# Nanobody interface review: a ribbon-helix-helix antitoxin

The target is the ribbon-helix-helix antitoxin component of a toxin-antitoxin system from the FCB group.

Target sequence: MNKQMKYLVEGITKDIIAYLMEDNRCDLSTALKEFYNSETFAKLSDESTGLYIESSAYVYEMLKGELKFGEI

Starting nanobody, numbered sequentially along the chain: QVQLVESGGGLVQAGGSLRLSCAASGSTFGWVAVGWYRQAPGKQRELVAAITSFGLPFYADSVKGRFTISRDNAKNTVYLQMNSLKPGDTAVYYCNLLQIRGGKLREYWGQGTQVTVSS

A model of the two together, with the target as the first chain:
Amino acid sequence: MNKQMKYLVEGITKDIIAYLMEDNRCDLSTALKEFYNSETFAKLSDESTGLYIESSAYVYEMLKGELKFGEI
Amino acid sequence: QVQLVESGGGLVQAGGSLRLSCAASGSTFGWVAVGWYRQAPGKQRELVAAITSFGLPFYADSVKGRFTISRDNAKNTVYLQMNSLKPGDTAVYYCNLLQIRGGKLREYWGQGTQVTVSS
């Protein structure tokens, strides 16, 4: 992962953790685990997807969609 | 397998400082975050600080401005610098590592180190 991608992924991660804690009223530990366990993070950290150049809001909408449809 | 060894705990007077270390060994490839949790007698374990594999730190509100998490990649070690310690910081402190292997999140814990802050 190049330096530019690392910077962008880090910025998005910071925002998403804050969004999760606010929206779900959950603690930091829960937010970190939920995000890193997600397919959205897997795609964000995959250089070939290009997802890291999108806004935090865009990526967060993806995560919310995943969590809504990942429930059985 | 990942093994975590905490050190640096002890007895300190209020207002004092301690530096905790968490040394990681074993198959650490794919780690994404290291956190420090604490648990006081009769209380739930709580995350006080975490640092990502990219170096992004997070802090609980109760320790912001007093604790600093950092890492030394060459030593495969994460540190928690605890300043301005209060009796309420008395707890067993645990290191926790999150790793992604085979598309699954794995969690590892150290044995814990006691921090006691006397008034």

All structures and changes in binding here are computed, not measured.

## Around target Leu32, Lys33 and Tyr36

Trial 1 makes A33V+L98P. Per the model, binding falls far below that of the starting design, which remains the running best. Binder Ala33 in CDR1 only grazes target Tyr36, while Leu98 in CDR3 rests against target Lys33. The variant has no reliable pose. Proline could distort the base of CDR3, but this pair cannot assign blame.

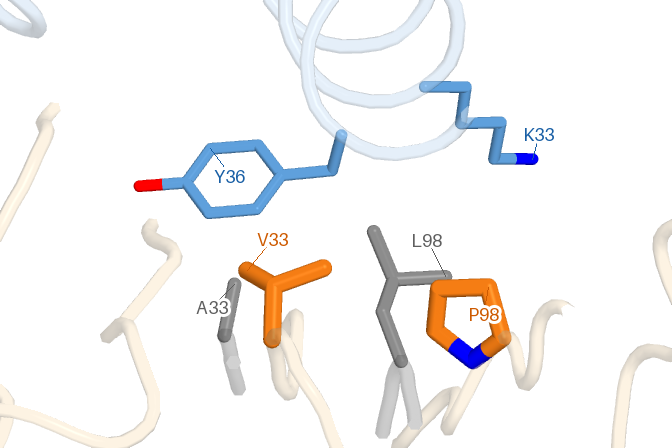
A33V+L98P near target Lys33 and Tyr36, with old side chains gray, new ones orange and target residues blue. Here and below, any dashes link polar atoms that lie close in one sampled model; the text follows the consensus of the predictions, so the two can differ.

Trial 2, A33V+S53D+F58L, raises predicted affinity greatly and becomes the running best. Binder Val33 reaches target Leu32 and Tyr36, plausibly filling space that alanine leaves empty. In CDR2, neither Ser53 nor Asp53 makes a steady contact. Binder Phe58 spans target Lys14, Ile17, Leu28 and Leu32, whereas Leu58 keeps only Leu28. Elsewhere, binder Trp31 gains target Phe41 and Ser45. No edit earns sole credit, but Val33's presence here points to Pro98 as the problem in trial 1.

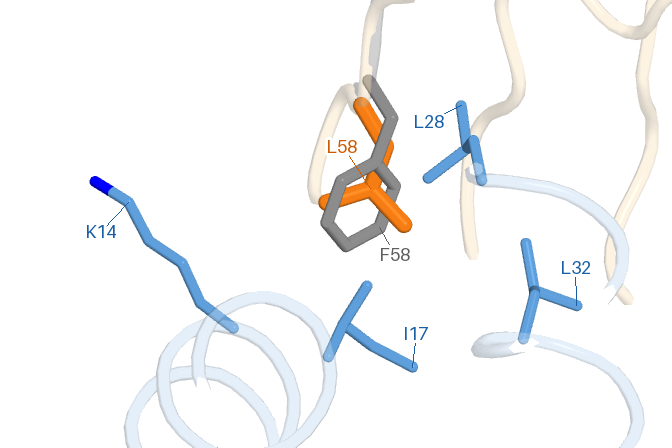
F58L beside target Lys14, Ile17, Leu28 and Leu32.

Trial 3 tries Y59K+L98V+L105Y, after which predicted affinity is much lower. Binder Tyr59 in CDR2 hardly meets target Leu28, but CDR3's Leu98 and Leu105 lie along the helix carrying target Lys33. With no dependable pose, one can only infer that a shorter valine or bulkier tyrosine upsets that fit.

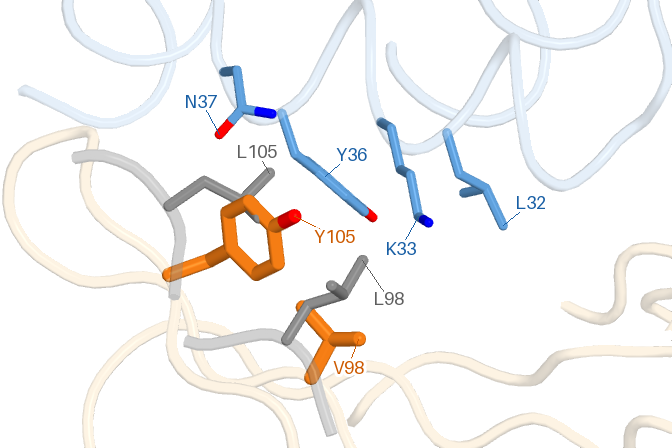
L105Y+L98V with target Leu32, Lys33, Tyr36 and Asn37.

Trial 4 is L98R+I100P. If it goes ahead, the running best is expected to be the better binder by far. The edits replace CDR3 side chains that touch target Lys33, Tyr36 and Phe41, and no convincing complex emerges. Arginine puts positive charge beside a lysine, and proline restricts the loop; either could be responsible.

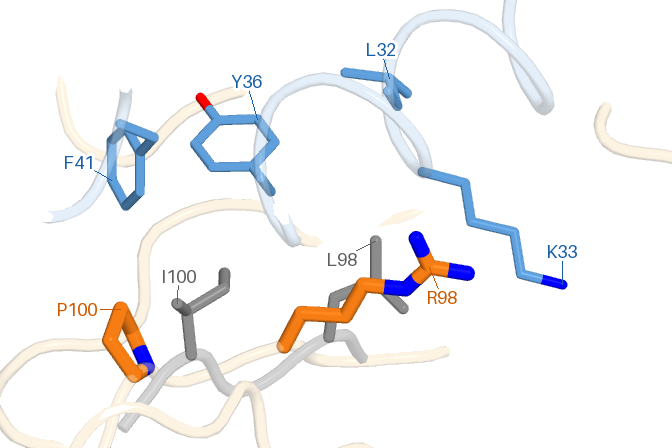
L98R+I100P with target Leu32, Lys33, Tyr36 and Phe41.

## CDR2 at target Glu10, and the CDR3 flank

Trial 5 introduces F54L+Y59M, which strengthens modelled binding and is carried forward. Binder Leu54 keeps phenylalanine's contacts with target Lys6 and Glu10, adds Tyr7, and forms a backbone hydrogen bond to Glu10. Binder Asp53 now makes a salt bridge with target Lys6 and its own backbone bond to Glu10. Met59, like the tyrosine it replaces, only brushes target Leu28. The contacts suggest that CDR2 seats better without the ring at 54, though the edits are not separated.

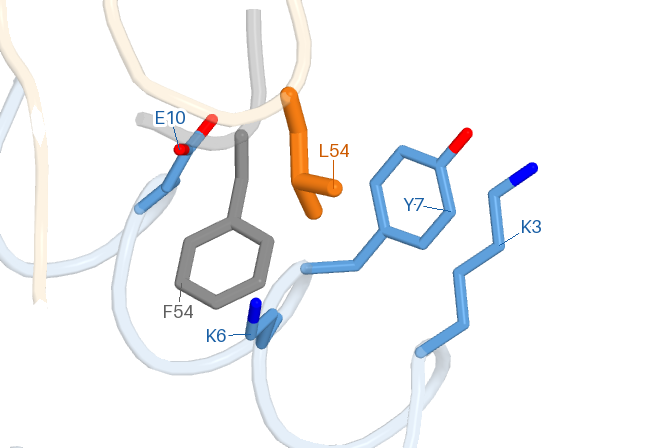
F54L among target Lys3, Lys6, Tyr7 and Glu10.

Trial 6 makes A50Y+L105F+E107V. Next to the running best, this variant is predicted to bind much worse, and its placement is uncertain. Binder Ala50 in CDR2 sits just within reach of target Leu32, where tyrosine may not fit. Phenylalanine enlarges binder Leu105, which lies against target Tyr36 and Asn37, and valine cannot reproduce binder Glu107's salt bridge to target Lys33.

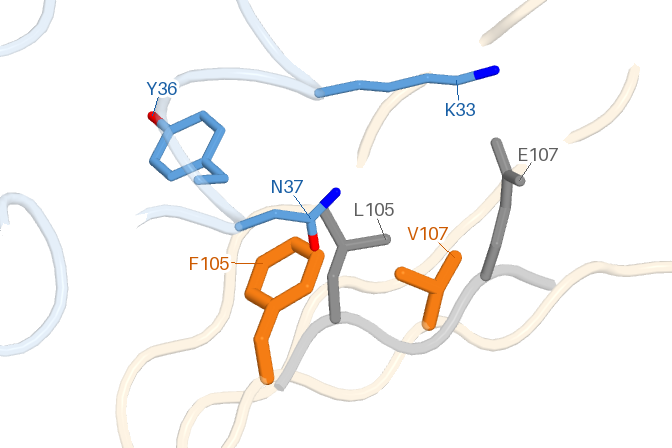
L105F+E107V facing target Lys33, Tyr36 and Asn37.

Trial 7 tests T52K alone, and per the model binding drops steeply. Binder Thr52 in CDR2 nestles against target Glu10 and hydrogen-bonds to it. Lysine might seem a natural partner for glutamate, yet it yields no trustworthy pose. The site probably needs a compact hydrogen-bonding group more than an opposite charge.

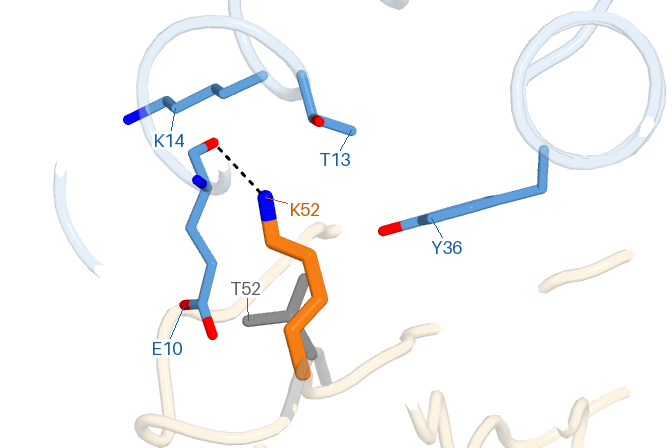
T52K with target Glu10, Thr13, Lys14 and Tyr36.

Trial 8, L98A, sharply lowers predicted affinity and leaves the docking unresolved. Alanine lacks the reach that lets binder Leu98 lie against target Lys33. Lysine has a long hydrocarbon stem beneath its charge, so a nonpolar neighbor can suit it. The leucine may also support CDR3 itself.

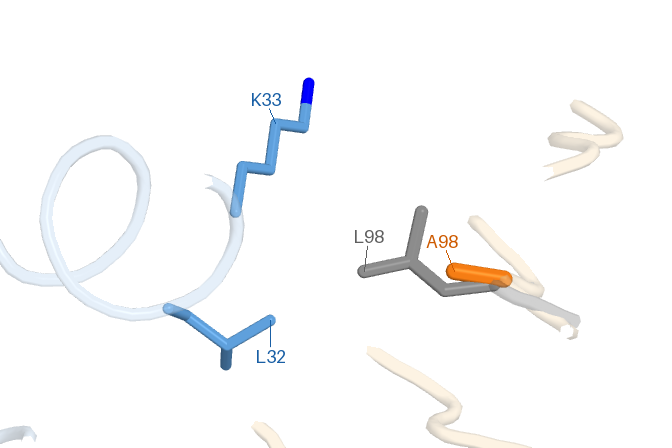
L98A near target Leu32 and Lys33, with the variant laid onto the earlier design's pose.

Trial 9 combines T52D+L54Y, and computed affinity afterward is far lower. Binder Asp52 leaves target Glu10 and hydrogen-bonds to Tyr36 instead. Binder Tyr54 moves to target Met1 and Ser45, with a backbone bond to Lys6, while binder Trp31 loses target Lys6, Val9 and Glu10. Repulsion between the two acids, or the larger ring, could drive this rearrangement.

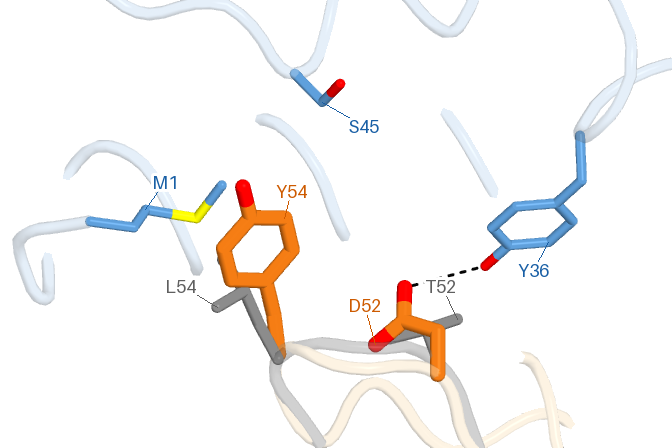
L54Y+T52D with target Met1, Tyr36 and Ser45, the old binder laid onto the new pose.

Trial 10 makes L54G, which is predicted to outperform the running best and takes its place. Binder Gly54 gives up leucine's packing against target Lys6, Tyr7 and Glu10 but retains the backbone hydrogen bond to Glu10. Binder Asp53 loses its own backbone bond. These losses do not explain a gain; glycine may let the turn adopt a less strained shape.

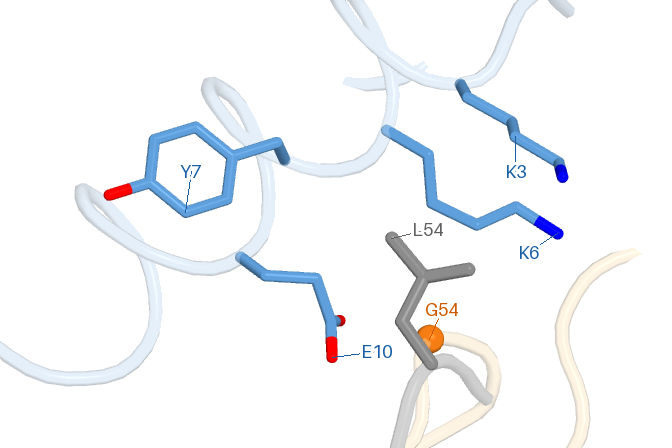
L54G among target Lys3, Lys6, Tyr7 and Glu10.

Trial 11 tries L56S+L105E, which severely weakens modelled binding. Binder Leu56 in CDR2 covers target Glu10 and Lys14, and Leu105 meets target Tyr36 and Asn37. Both become polar, and no credible pose remains. Lost nonpolar surface is a likely cause, at either site or both.

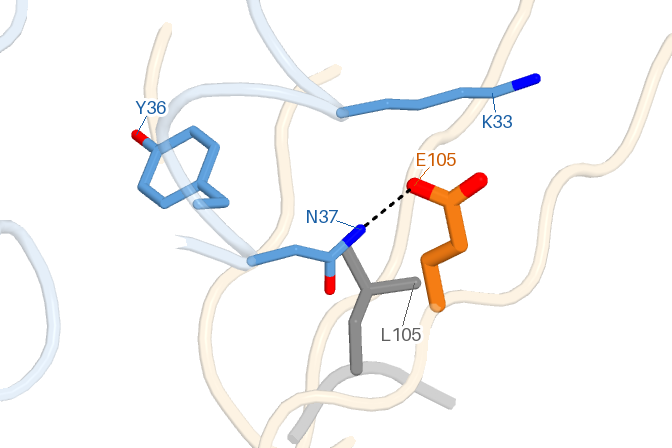
L105E beside target Lys33, Tyr36 and Asn37.

Trial 12 is G54S+L56I, predicted to bind about as well as the running best, which stays in place. Binder Ser54 keeps the backbone bond to target Glu10 and adds a side-chain bond. Binder Ile56 preserves leucine's contacts, and both new residues reach target Tyr7. Meanwhile, binder Val33 loses target Leu32 and binder Leu98 loses target Lys33, so gains and losses may cancel.

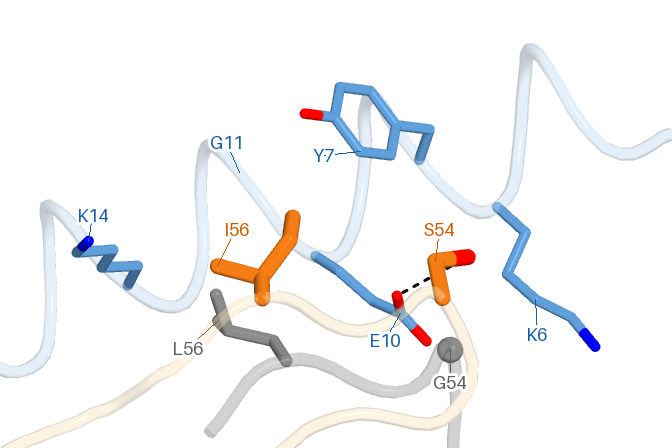
L56I+G54S with target Lys6, Tyr7, Glu10, Gly11 and Lys14.

## The nonpolar patches at target Leu28 and Phe41

Trial 13 makes L58A+I100V, and the model puts binding far below the running best. Both edits trim nonpolar side chains: binder Leu58 against target Leu28, and binder Ile100 against target Tyr36 and Phe41. No firm pose results. Underfilling either patch could account for that.

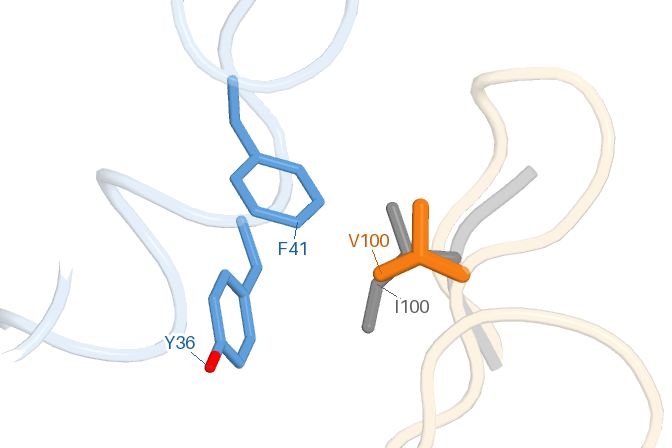
I100V beside target Tyr36 and Phe41.

Trial 14, L58Y, lowers predicted affinity. Binder Tyr58 spreads across target Lys14, Ile17, Leu28 and Leu32, much as the original phenylalanine does. However, binder Val33 loses target Leu32, and binder Asp53 loses its salt bridge to target Lys6. The ring seems to gain local contact at the expense of the wider fit.

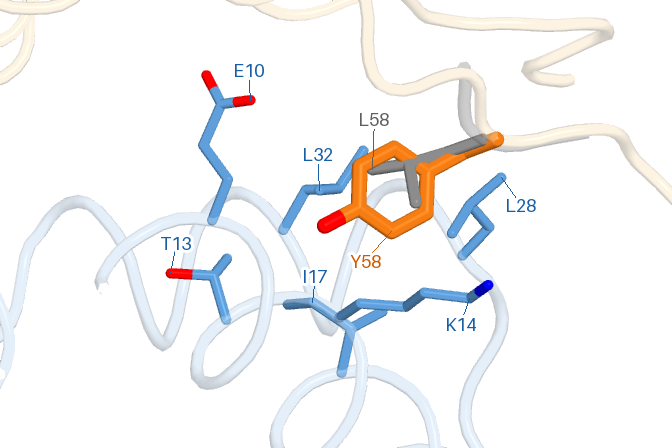
L58Y with target Glu10, Thr13, Lys14, Ile17, Leu28 and Leu32.

Trial 15 pairs V33G+I100P, after which affinity is predicted to be much lower. Binder Gly33 has no steady contact, and Pro100 only skims target Tyr36, leaving Phe41. Binder Val32 picks up both aromatic residues, but Trp31 loses target Met1, Lys6 and Val9. Removing packing from both sides of target Tyr36 appears to shift CDR1.

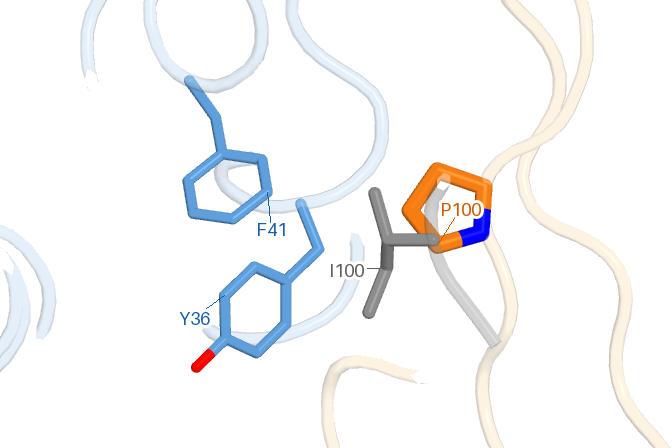
I100P near target Tyr36 and Phe41.

## Along the target's Glu10 and Lys33 helices

Trial 16 tests L98Q, leaving the running best the far stronger binder by prediction. Binder Gln98 scarcely reaches target Lys33, while binder Val33 loses target Leu32 and binder Leu56 loses target Glu10. Glutamine is close to leucine in size, which suggests that this position needs nonpolar character as well as length.

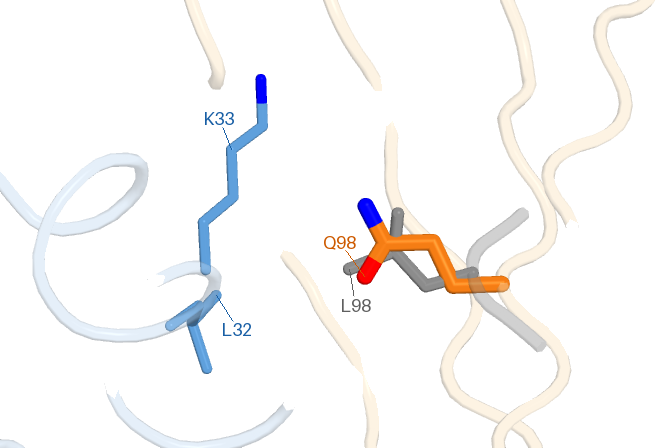
L98Q beside target Leu32 and Lys33.

Trial 17 makes W31D+T52N, which greatly weakens predicted binding and gives no settled pose. Binder Trp31 in CDR1 spans target Met1, Lys6, Val9, Glu10, Phe41 and Ser45. Aspartate cannot cover that surface and brings negative charge near Glu10. Asparagine may also disturb binder Thr52's hydrogen bond, so the effects remain entangled.

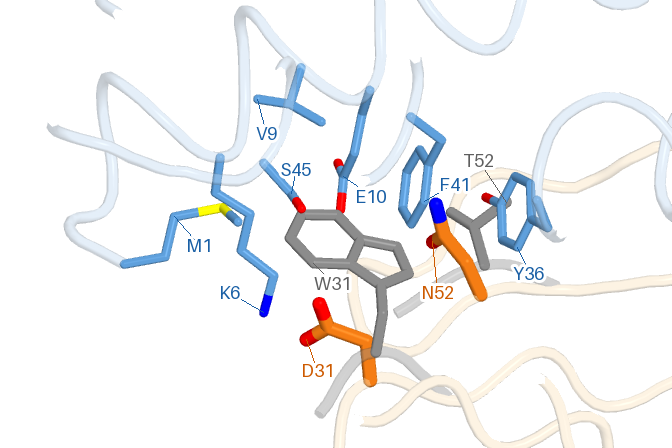
W31D+T52N with target Met1, Lys6, Val9, Glu10, Tyr36, Phe41 and Ser45.

Trial 18 is D53P+L58F+I100T, modelled to bind worse than the running best. Binder Pro53 forfeits the salt bridge to target Lys6. Binder Phe58 regains target Lys14, Ile17 and Leu32, while binder Val33 loses Leu32. Binder Thr100 keeps target Tyr36 and Phe41 and adds a hydrogen bond to the Tyr36 backbone. The pattern echoes trial 14, without isolating the ring's effect.

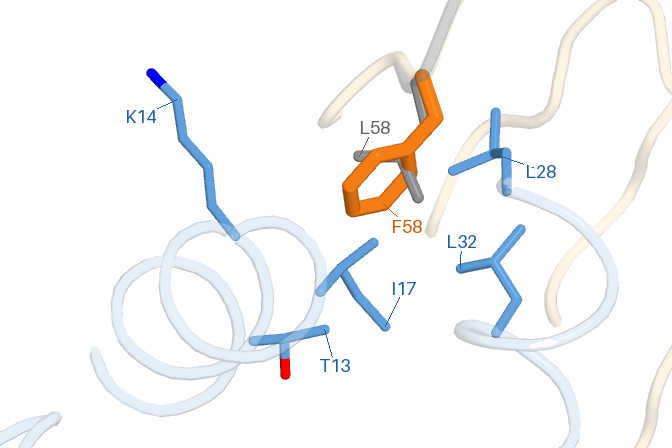
L58F with target Thr13, Lys14, Ile17, Leu28 and Leu32.

Trial 19 tries L98M. Per the model, binding moves neither clearly up nor down, and Leu98 is kept. Binder Met98 still lies against target Lys33, consistent with a need for a long nonpolar side chain. Binder Val33 again loses target Leu32, so that loss alone need not be costly.

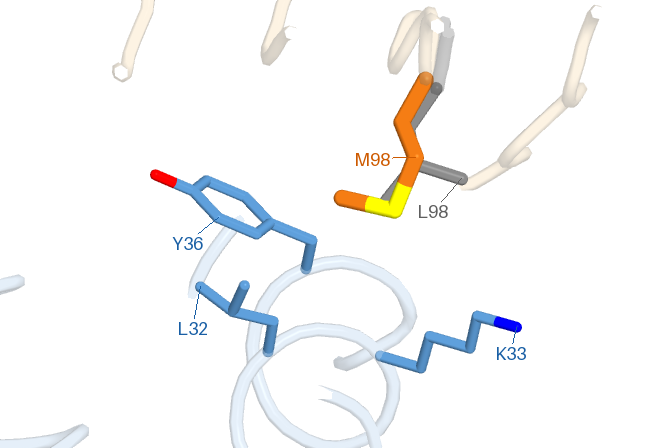
L98M with target Leu32, Lys33 and Tyr36.

## What the target wants from a binder

The overall best design comes from trial 10 and carries A33V+S53D+F54G+F58L+Y59M. Its modelled interface is confident, and its predicted binding is far better than the start's.

Final sequence: QVQLVESGGGLVQAGGSLRLSCAASGSTFGWVVVGWYRQAPGKQRELVAAITDGGLPLMADSVKGRFTISRDNAKNTVYLQMNSLKPGDTAVYYCNLLQIRGGKLREYWGQGTQVTVSS

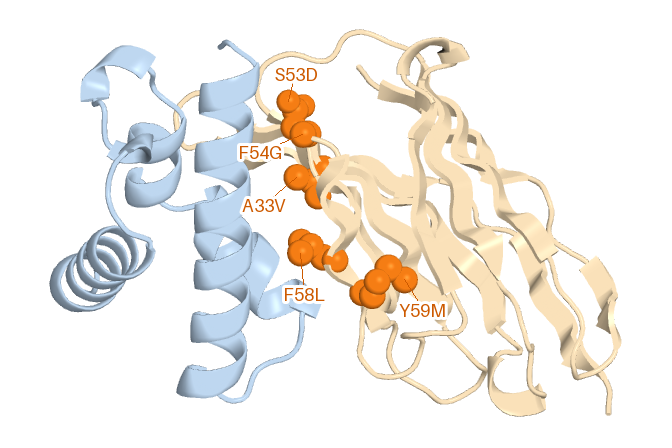
The final complex, with the target pale blue, the binder pale orange and side chains that differ from the start as orange spheres.

Around target Lys6 and Glu10, the predictions favor a compact CDR2: Thr52 hydrogen-bonding to Glu10, Asp53 pairing with Lys6, and Gly54 binding Glu10 through its backbone. Leu56 covers target Glu10 and Lys14, and serine at 54 with isoleucine at 56 is tolerated. Binder Trp31 bridges this helix to target Phe41 and Ser45, though it is never changed alone.

Along target Leu28 to Phe41, they favor mostly medium-sized nonpolar side chains: binder Val33 and Ile100 at target Tyr36, Leu58 at target Leu28, and Leu105 at target Tyr36 and Asn37. Binder position 98 wants leucine or methionine beside target Lys33, which also pairs with binder Glu107. Framework Tyr37 and Leu47 contact target Ser29 but are untested.

The clearest things to avoid, from single edits, are lysine at binder position 52, alanine or glutamine at 98, and tyrosine at 58. Combined edits also cast doubt on proline in CDR3 and on rings at 54 and 58. At those two CDR2 positions, the predictions favor the smaller glycine and leucine even though larger side chains touch more of the target.